# Nanobody substitutions against a phosphoesterase

The target is a phosphoesterase.

Target sequence: MKWVIVSDNHRKRDILTDIVSVHDDADIFIHLGDSEFDYSDPELKPYIRVAGNCDYGHQFKSSTRIQMQHINAFVTHGHLYNVGRSRMKLAEVAAEANCNLAFYGHTHVKHIETVQGVVCINPGSIAQSRSEDTETYAVFTVEEENQMITYYNQNHEIVDKEIILL

Starting nanobody, numbered sequentially along the chain: EVQLVESGGGLVKPGGSLRLSCAASGFTVGSYRTAWFRQAPGKEREFVSAINAKGGTYYVDSVKGRFTISRDNAKNSLYLQMNSLRAEDTAVYYCAALVYDPDENIAKLYWGQGTLVTVSS

Predicted starting complex, target first:
Amino acid sequence: MKWVIVSDNHRKRDILTDIVSVHDDADIFIHLGDSEFDYSDPELKPYIRVAGNCDYGHQFKSSTRIQMQHINAFVTHGHLYNVGRSRMKLAEVAAEANCNLAFYGHTHVKHIETVQGVVCINPGSIAQSRSEDTETYAVFTVEEENQMITYYNQNHEIVDKEIILL
Amino acid sequence: EVQLVESGGGLVKPGGSLRLSCAASGFTVGSYRTAWFRQAPGKEREFVSAINAKGGTYYVDSVKGRFTISRDNAKNSLYLQMNSLRAEDTAVYYCAALVYDPDENIAKLYWGQGTLVTVSS
Repeated sequence: MKWVIVSDNHRKRDILTDIVSVHDDADIFIHLGDSEFDYSDPELKPYIRVAGNCDYGHQFKSSTRIQMQHINAFVTHGHLYNVGRSRMKLAEVAAEANCNLAFYGHTHVKHIETVQGVVCINPGSIAQSRSEDTETYAVFTVEEENQMITYYNQNHEIVDKEIILL
Repeated sequence: EVQLVESGGGLVKPGGSLRLSCAASGFTVGSYRTAWFRQAPGKEREFVSAINAKGGTYYVDSVKGRFTISRDNAKNSLYLQMNSLRAEDTAVYYCAALVYDPDENIAKLYWGQGTLVTVSS
């Protein structure tokens, strides 16, 4: 199982398409919002996508869910759940939707935090990091019962890895 | 409604060949990564082969060189050509796809009903 998670590219072209090409063995591609593209933009087409605070699309949903095997993931941009201050509200909404995993963006800061049994994961911004970390996206893998987040930079080089306990 | 229907299973002698088909409806096969899995008696379901939207193919090592995954976008169908069959290939074969359902607002893994392949003398 391999999922690719990207967020907050803020009109940056080509990187979304490049990520799909590099990780063409992935089961799913997820965009957490703030592309600033039209919903039907060809670069978004391969991605399950949600609206960020900078997206003006009537067809964008504010959240969605992904269910595969034992993984139940809540997918949102996070701007509706005060994720700049805390992941508590995000975790509550995810749990109410029977999710043990939540992907969010908005803050432009890569981060992993478990709140009340929900693992909350931010892939960072692929365009404008707001921390000392470089621009990133994330890849979630499950192999031989090992669950892992791997962070990649804009050149598709691994910059960090973390084991996820679900 | 997303549906996957396998066919083409049966009894075949060791060293024989079989072609499995999976008819898809409710989504376009060429737009998603689609895969074959199998489940032998008393074992867990295991990955066999996949084809991505761009046509790249993937195989588990035990079938590499013997099995070929393909699709026909005009027929909206997935195929598995199985050559040089062995007794250990005996299993129920399933086609699968991870598809976004806009009505339920969920992406989930859909399975066919399975087709039985028996490799025996």

Every structure and every effect on binding described here is a computer prediction, and none has been measured.

## 1. Y58L

In the starting nanobody, the first parent, Y58 of the CDR2 loop hydrogen-bonds to target D24 and rests against D25. What happens with leucine in its place?

Result: Y58L is predicted to diminish binding sharply, and the parent stays. No reliable binding arrangement emerges. A likely reason is that leucine offers no polar group to these acidic residues.

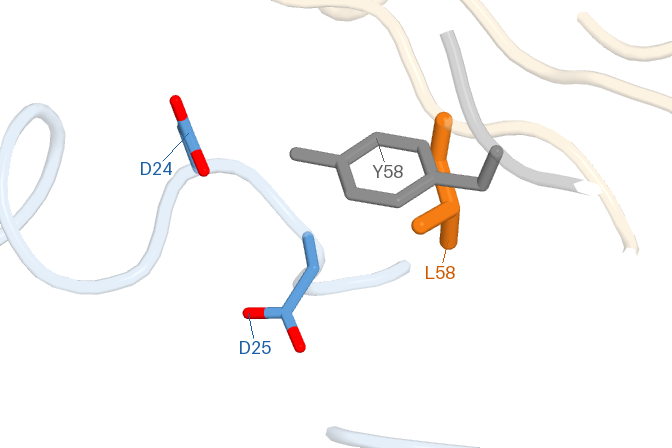
Y58L beside target D24 and D25, with the old side chain in gray, the new one in orange and target residues in blue. These views use one predicted model apiece and draw its polar contacts as dashes; the text follows the consensus of the predictions, so the two can differ.

## 2. N105H

N105 in CDR3 lies against target K61 and T64, and hydrogen-bonds to T64 and the backbone of S63. How does histidine fare here?

Result: This design is a far poorer predicted binder, so N105 is kept. The nanobody cannot be placed on the target with confidence. The bulkier ring probably cannot reproduce asparagine's close hydrogen bonding at the start of the target strand.

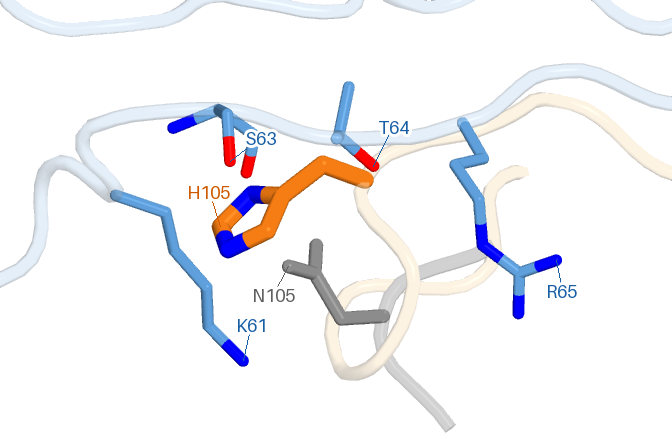
N105H, laid onto the parent's pose, with target K61, S63, T64 and R65.

## 3. L98T

The CDR3 residue L98 nestles against target D27, I28 and M68. What does a change to threonine do?

Result: L98T is expected to hurt greatly and is dropped. The modelled complex is too uncertain to show new contacts, but a shorter, more polar side chain plausibly leaves the hydrophobic surface around target I28 poorly covered.

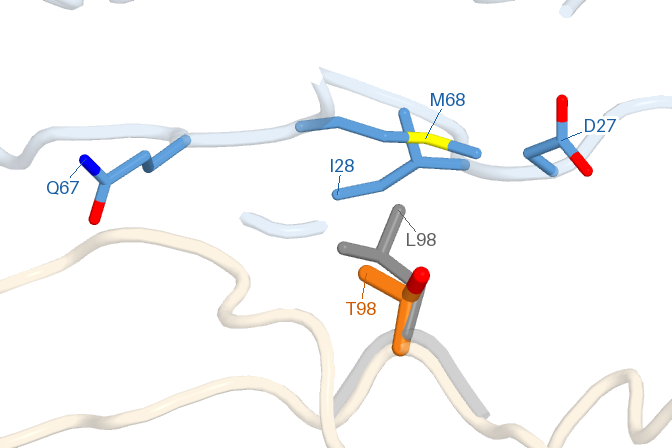
L98T, overlaid on the parent's pose, with target D27, I28, Q67 and M68.

## 4. Y100N

Also in CDR3, Y100 leans on target I48. What follows when it becomes asparagine?

Result: Predicted binding falls steeply, and the parent keeps Y100. With no trustworthy pose to inspect, one can only infer that this parent relies on the ring's contact with target I48, which a small amide would not replace.

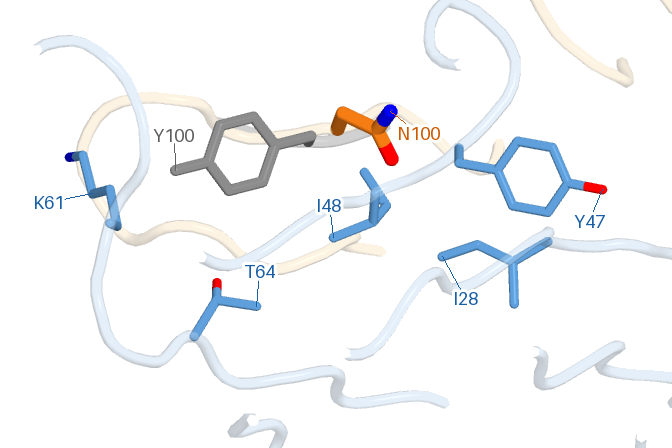
Y100N, placed on the parent's pose, with target I28, Y47, I48, K61 and T64.

## 5. Y58H

Nanobody Y58 still hydrogen-bonds to target D24 and touches D25. How does the design respond to histidine at this position?

Result: Y58H is expected to help, and this design becomes the parent. H58 only grazes target D24 and D25, so the contacts do not explain the gain. Unlike leucine, histidine retains a hydrogen-bond donor, which may suit the acidic surroundings.

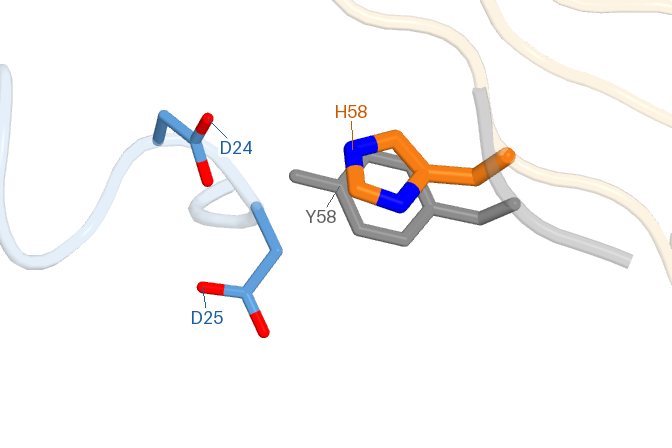
Y58H next to target D24 and D25.

## 6. R33Y

In the new parent, R33 of CDR1 sits against target D25 and hydrogen-bonds to its backbone. What comes of exchanging it for tyrosine?

Result: The substitution is predicted to boost binding greatly, and it joins H58 in the parent. Y33 lies against target D27 and M68, and the nanobody shifts. Its F37 now meets target Q69, its N52 bonds to the backbone of target A26, and its K54 trades a hydrogen bond with target S21 for contact with V20. Nanobody L98 and Y100 lose touch with target I28 and I48, respectively. The ring may suit this partly hydrophobic spot, though the gain could also come from the overall repositioning.

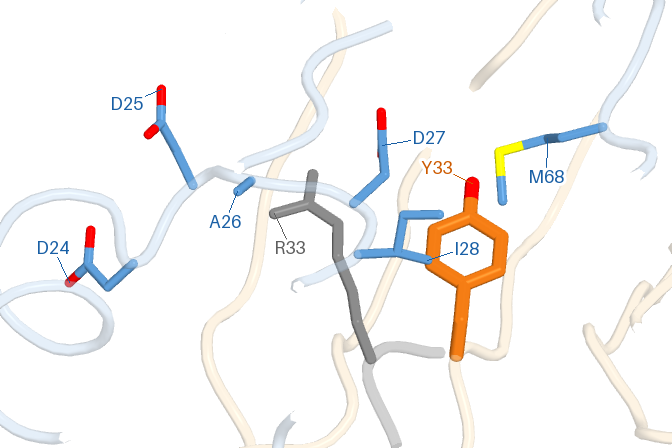
R33Y with target D24, D25, A26, D27, I28 and M68.

## 7. K54G

K54 in CDR2 now contacts target V20 and P46. What if glycine replaces it, removing the side chain?

Result: The design is a much better predicted binder and takes over as the parent. G54 only skims target V20, F29 and P46, and nanobody L98 loses contact with target M68, so added packing is not the explanation. Glycine may relieve crowding, spare a charge from nonpolar surroundings, or let the loop turn more easily.

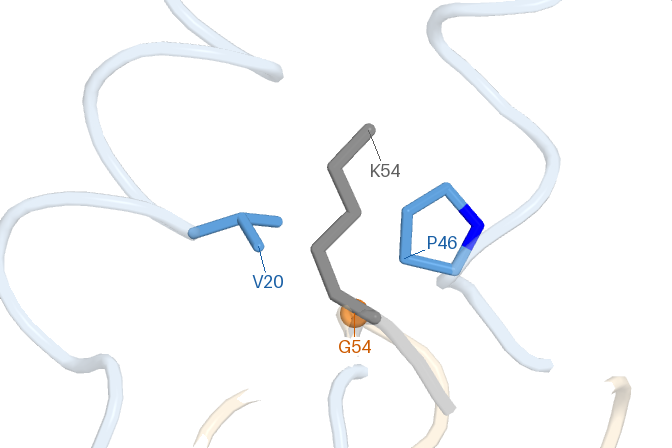
K54G near target V20 and P46.

## 8. H58K

In this parent, nanobody H58 presses against target D25 and D27, hydrogen-bonding to D27 and the D25 backbone. How does lysine compare?

Result: Predicted binding is essentially unchanged, and H58 stays. K58 preserves the contacts with target D25 and forms a salt bridge with D27. Either side chain seems able to supply a donor to this acidic loop, with no evident benefit from a full positive charge.

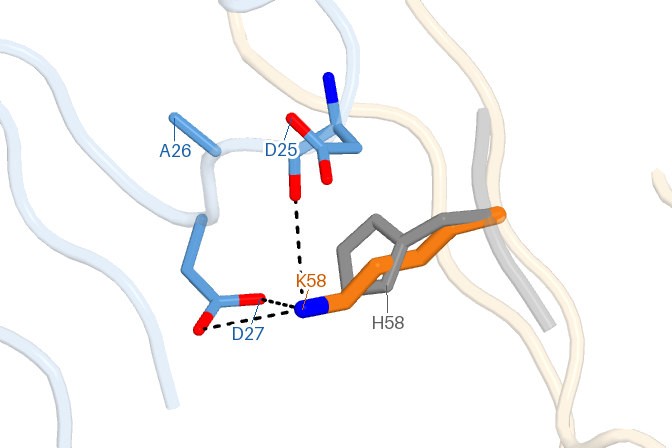
H58K alongside target D25, A26 and D27.

## 9. T57N

T57 in CDR2 only brushes target D24. What is the effect of asparagine here?

Result: T57N is expected neither to help nor to hurt, and is not carried forward. N57 remains at the fringe of target D24, while nanobody H58 loses its packing against target D27. Position 57 probably contributes little to the interface.

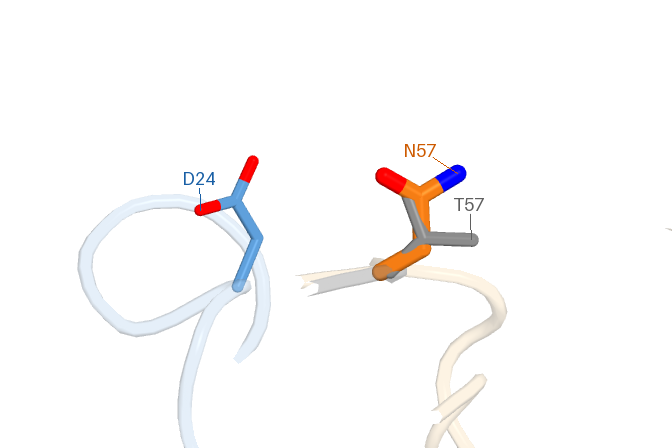
T57N beside target D24.

## 10. Y33H

The ring of nanobody Y33 rests on target D27 and M68. What does histidine's ring do in its place?

Result: Y33H makes a poorer predicted binder, so tyrosine remains. H33 still touches target D27 and bonds to its backbone, but no longer reaches M68. Nanobody H58 also stops packing against target D27. Since arginine misses M68 too, reaching that methionine may be what favors tyrosine.

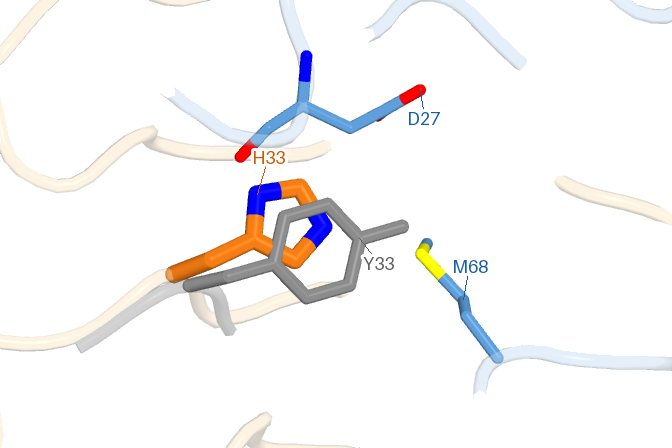
Y33H with target D27 and M68.

## 11. L98F

Nanobody L98 now contacts target I28. How does the design fare with phenylalanine there?

Result: This substitution is predicted to diminish binding and is set aside. F98 touches target I28, I48, I66 and M68, but the backbone of nanobody E104 loses its hydrogen bond to target R65. The ring may nudge CDR3 out of position. Together with L98T, this suggests a site suited to a medium-sized hydrophobic residue.

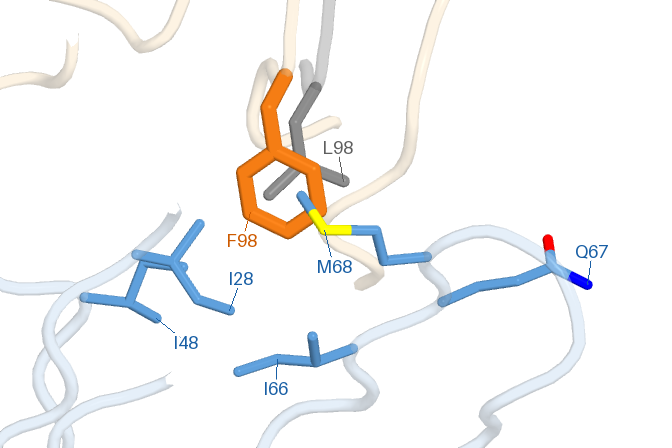
L98F among target I28, I48, I66, Q67 and M68.

## 12. N52V

N52 in CDR2 hydrogen-bonds to the backbone of target D24 and A26 and lies against F29. What happens when it becomes valine?

Result: N52V is expected to hurt badly, and the parent stands. V52 touches target A26 but makes none of those bonds. Nanobody Y32 and A53 gain contacts with target I48 and F29, respectively, while nanobody H58 leaves target D27 and bonds to the D24 backbone. These adjustments apparently cannot make up for the lost amide.

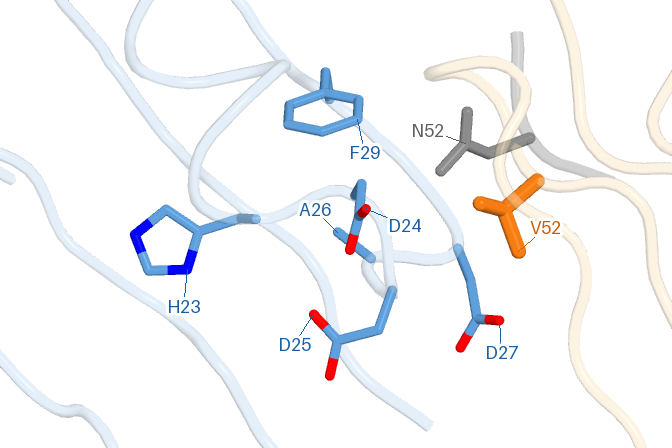
N52V with target H23, D24, D25, A26, D27 and F29.

## 13. A107L

A107 in CDR3 pairs backbone to backbone with target R65 and Q67. What does the larger leucine do here?

Result: The design is about level with the parent as a predicted binder, so A107 is retained. L107 keeps the pairing and adds contacts with target I48, T64 and I66. The position probably works mainly through its backbone, which both residues supply.

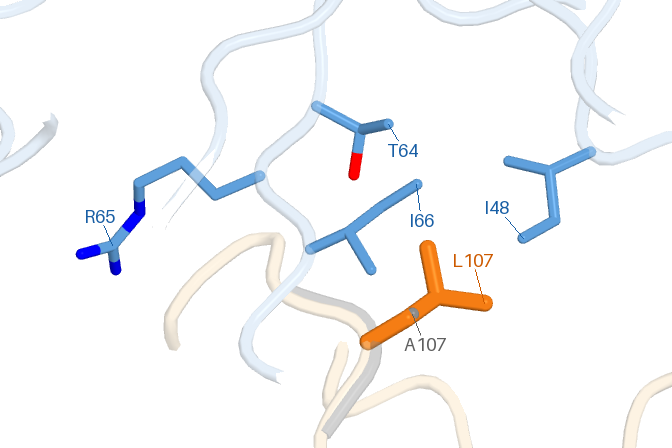
A107L near target I48, T64, R65 and I66.

## 14. K108H

K108, also in CDR3, makes only glancing contact with target Q67. How does histidine compare?

Result: No appreciable change in binding is predicted, and K108 stays. H108 is similarly marginal to target Q67, which suggests that neither side chain does much at the interface.

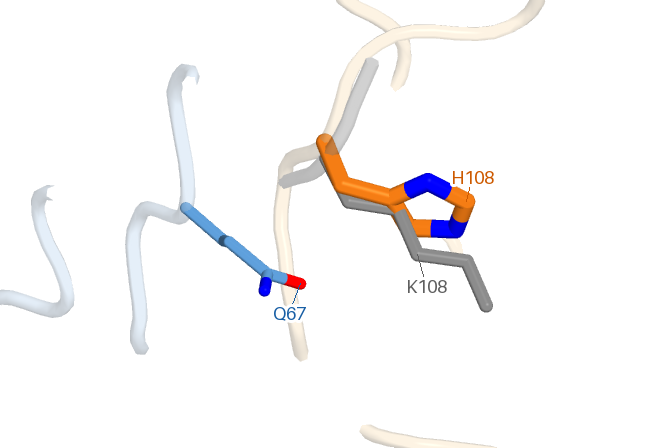
K108H next to target Q67.

## 15. N52E

Nanobody N52 still bonds to the backbone of target D24 and A26 and touches F29. What follows from placing glutamate there?

Result: N52E is predicted to diminish binding severely, and N52 is kept. No dependable pose is found. Like valine, glutamate has no side-chain donor for backbone carbonyls, and its charge is probably repelled by target D24, D25 and D27.

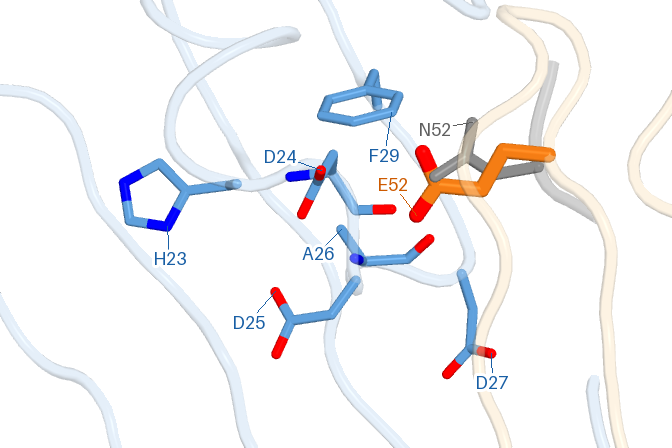
N52E, superimposed on the parent's pose, with target H23, D24, D25, A26, D27 and F29.

## The best design

Design 7, carrying R33Y, K54G and Y58H, is the best overall. It is a far better predicted binder than the start, and its interface is modelled with confidence.

Final sequence: EVQLVESGGGLVKPGGSLRLSCAASGFTVGSYYTAWFRQAPGKEREFVSAINAGGGTHYVDSVKGRFTISRDNAKNSLYLQMNSLRAEDTAVYYCAALVYDPDENIAKLYWGQGTLVTVSS

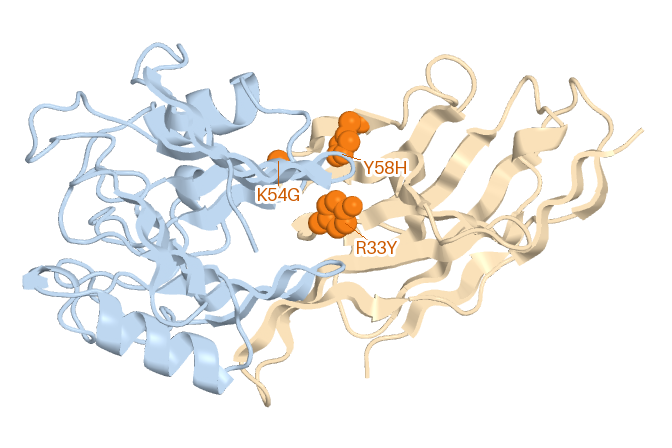
The whole final complex, with the target in pale blue, the nanobody in pale orange and the substitutions R33Y, K54G and Y58H as orange spheres.

## What does this target want from a binder?

The predictions favor hydrogen-bond donors facing the target's acidic loop from D24 to D27. That means asparagine at nanobody position 52 and histidine or lysine at 58. Nearby, they prefer tyrosine at 33, spanning target D27 and M68, and glycine over lysine at 54.

In CDR3, they favor backbone pairing along the target strand from T64 to M68, made by nanobody N105 and A107 and supported by packing from I106 and L109. Position 98 does best with a medium-sized hydrophobic side chain, leucine, against target I28. Nanobody Y100 appears important in the starting pose, though it is not among the final contacts.

The predictions argue against leucine at nanobody position 58, valine or glutamate at 52, histidine at 33 or 105, asparagine at 100, and threonine or phenylalanine at 98. The substitutions tried at 57, 107 and 108 make little predicted difference, and as L98F and A107L show, touching more of the target does not by itself improve predicted binding.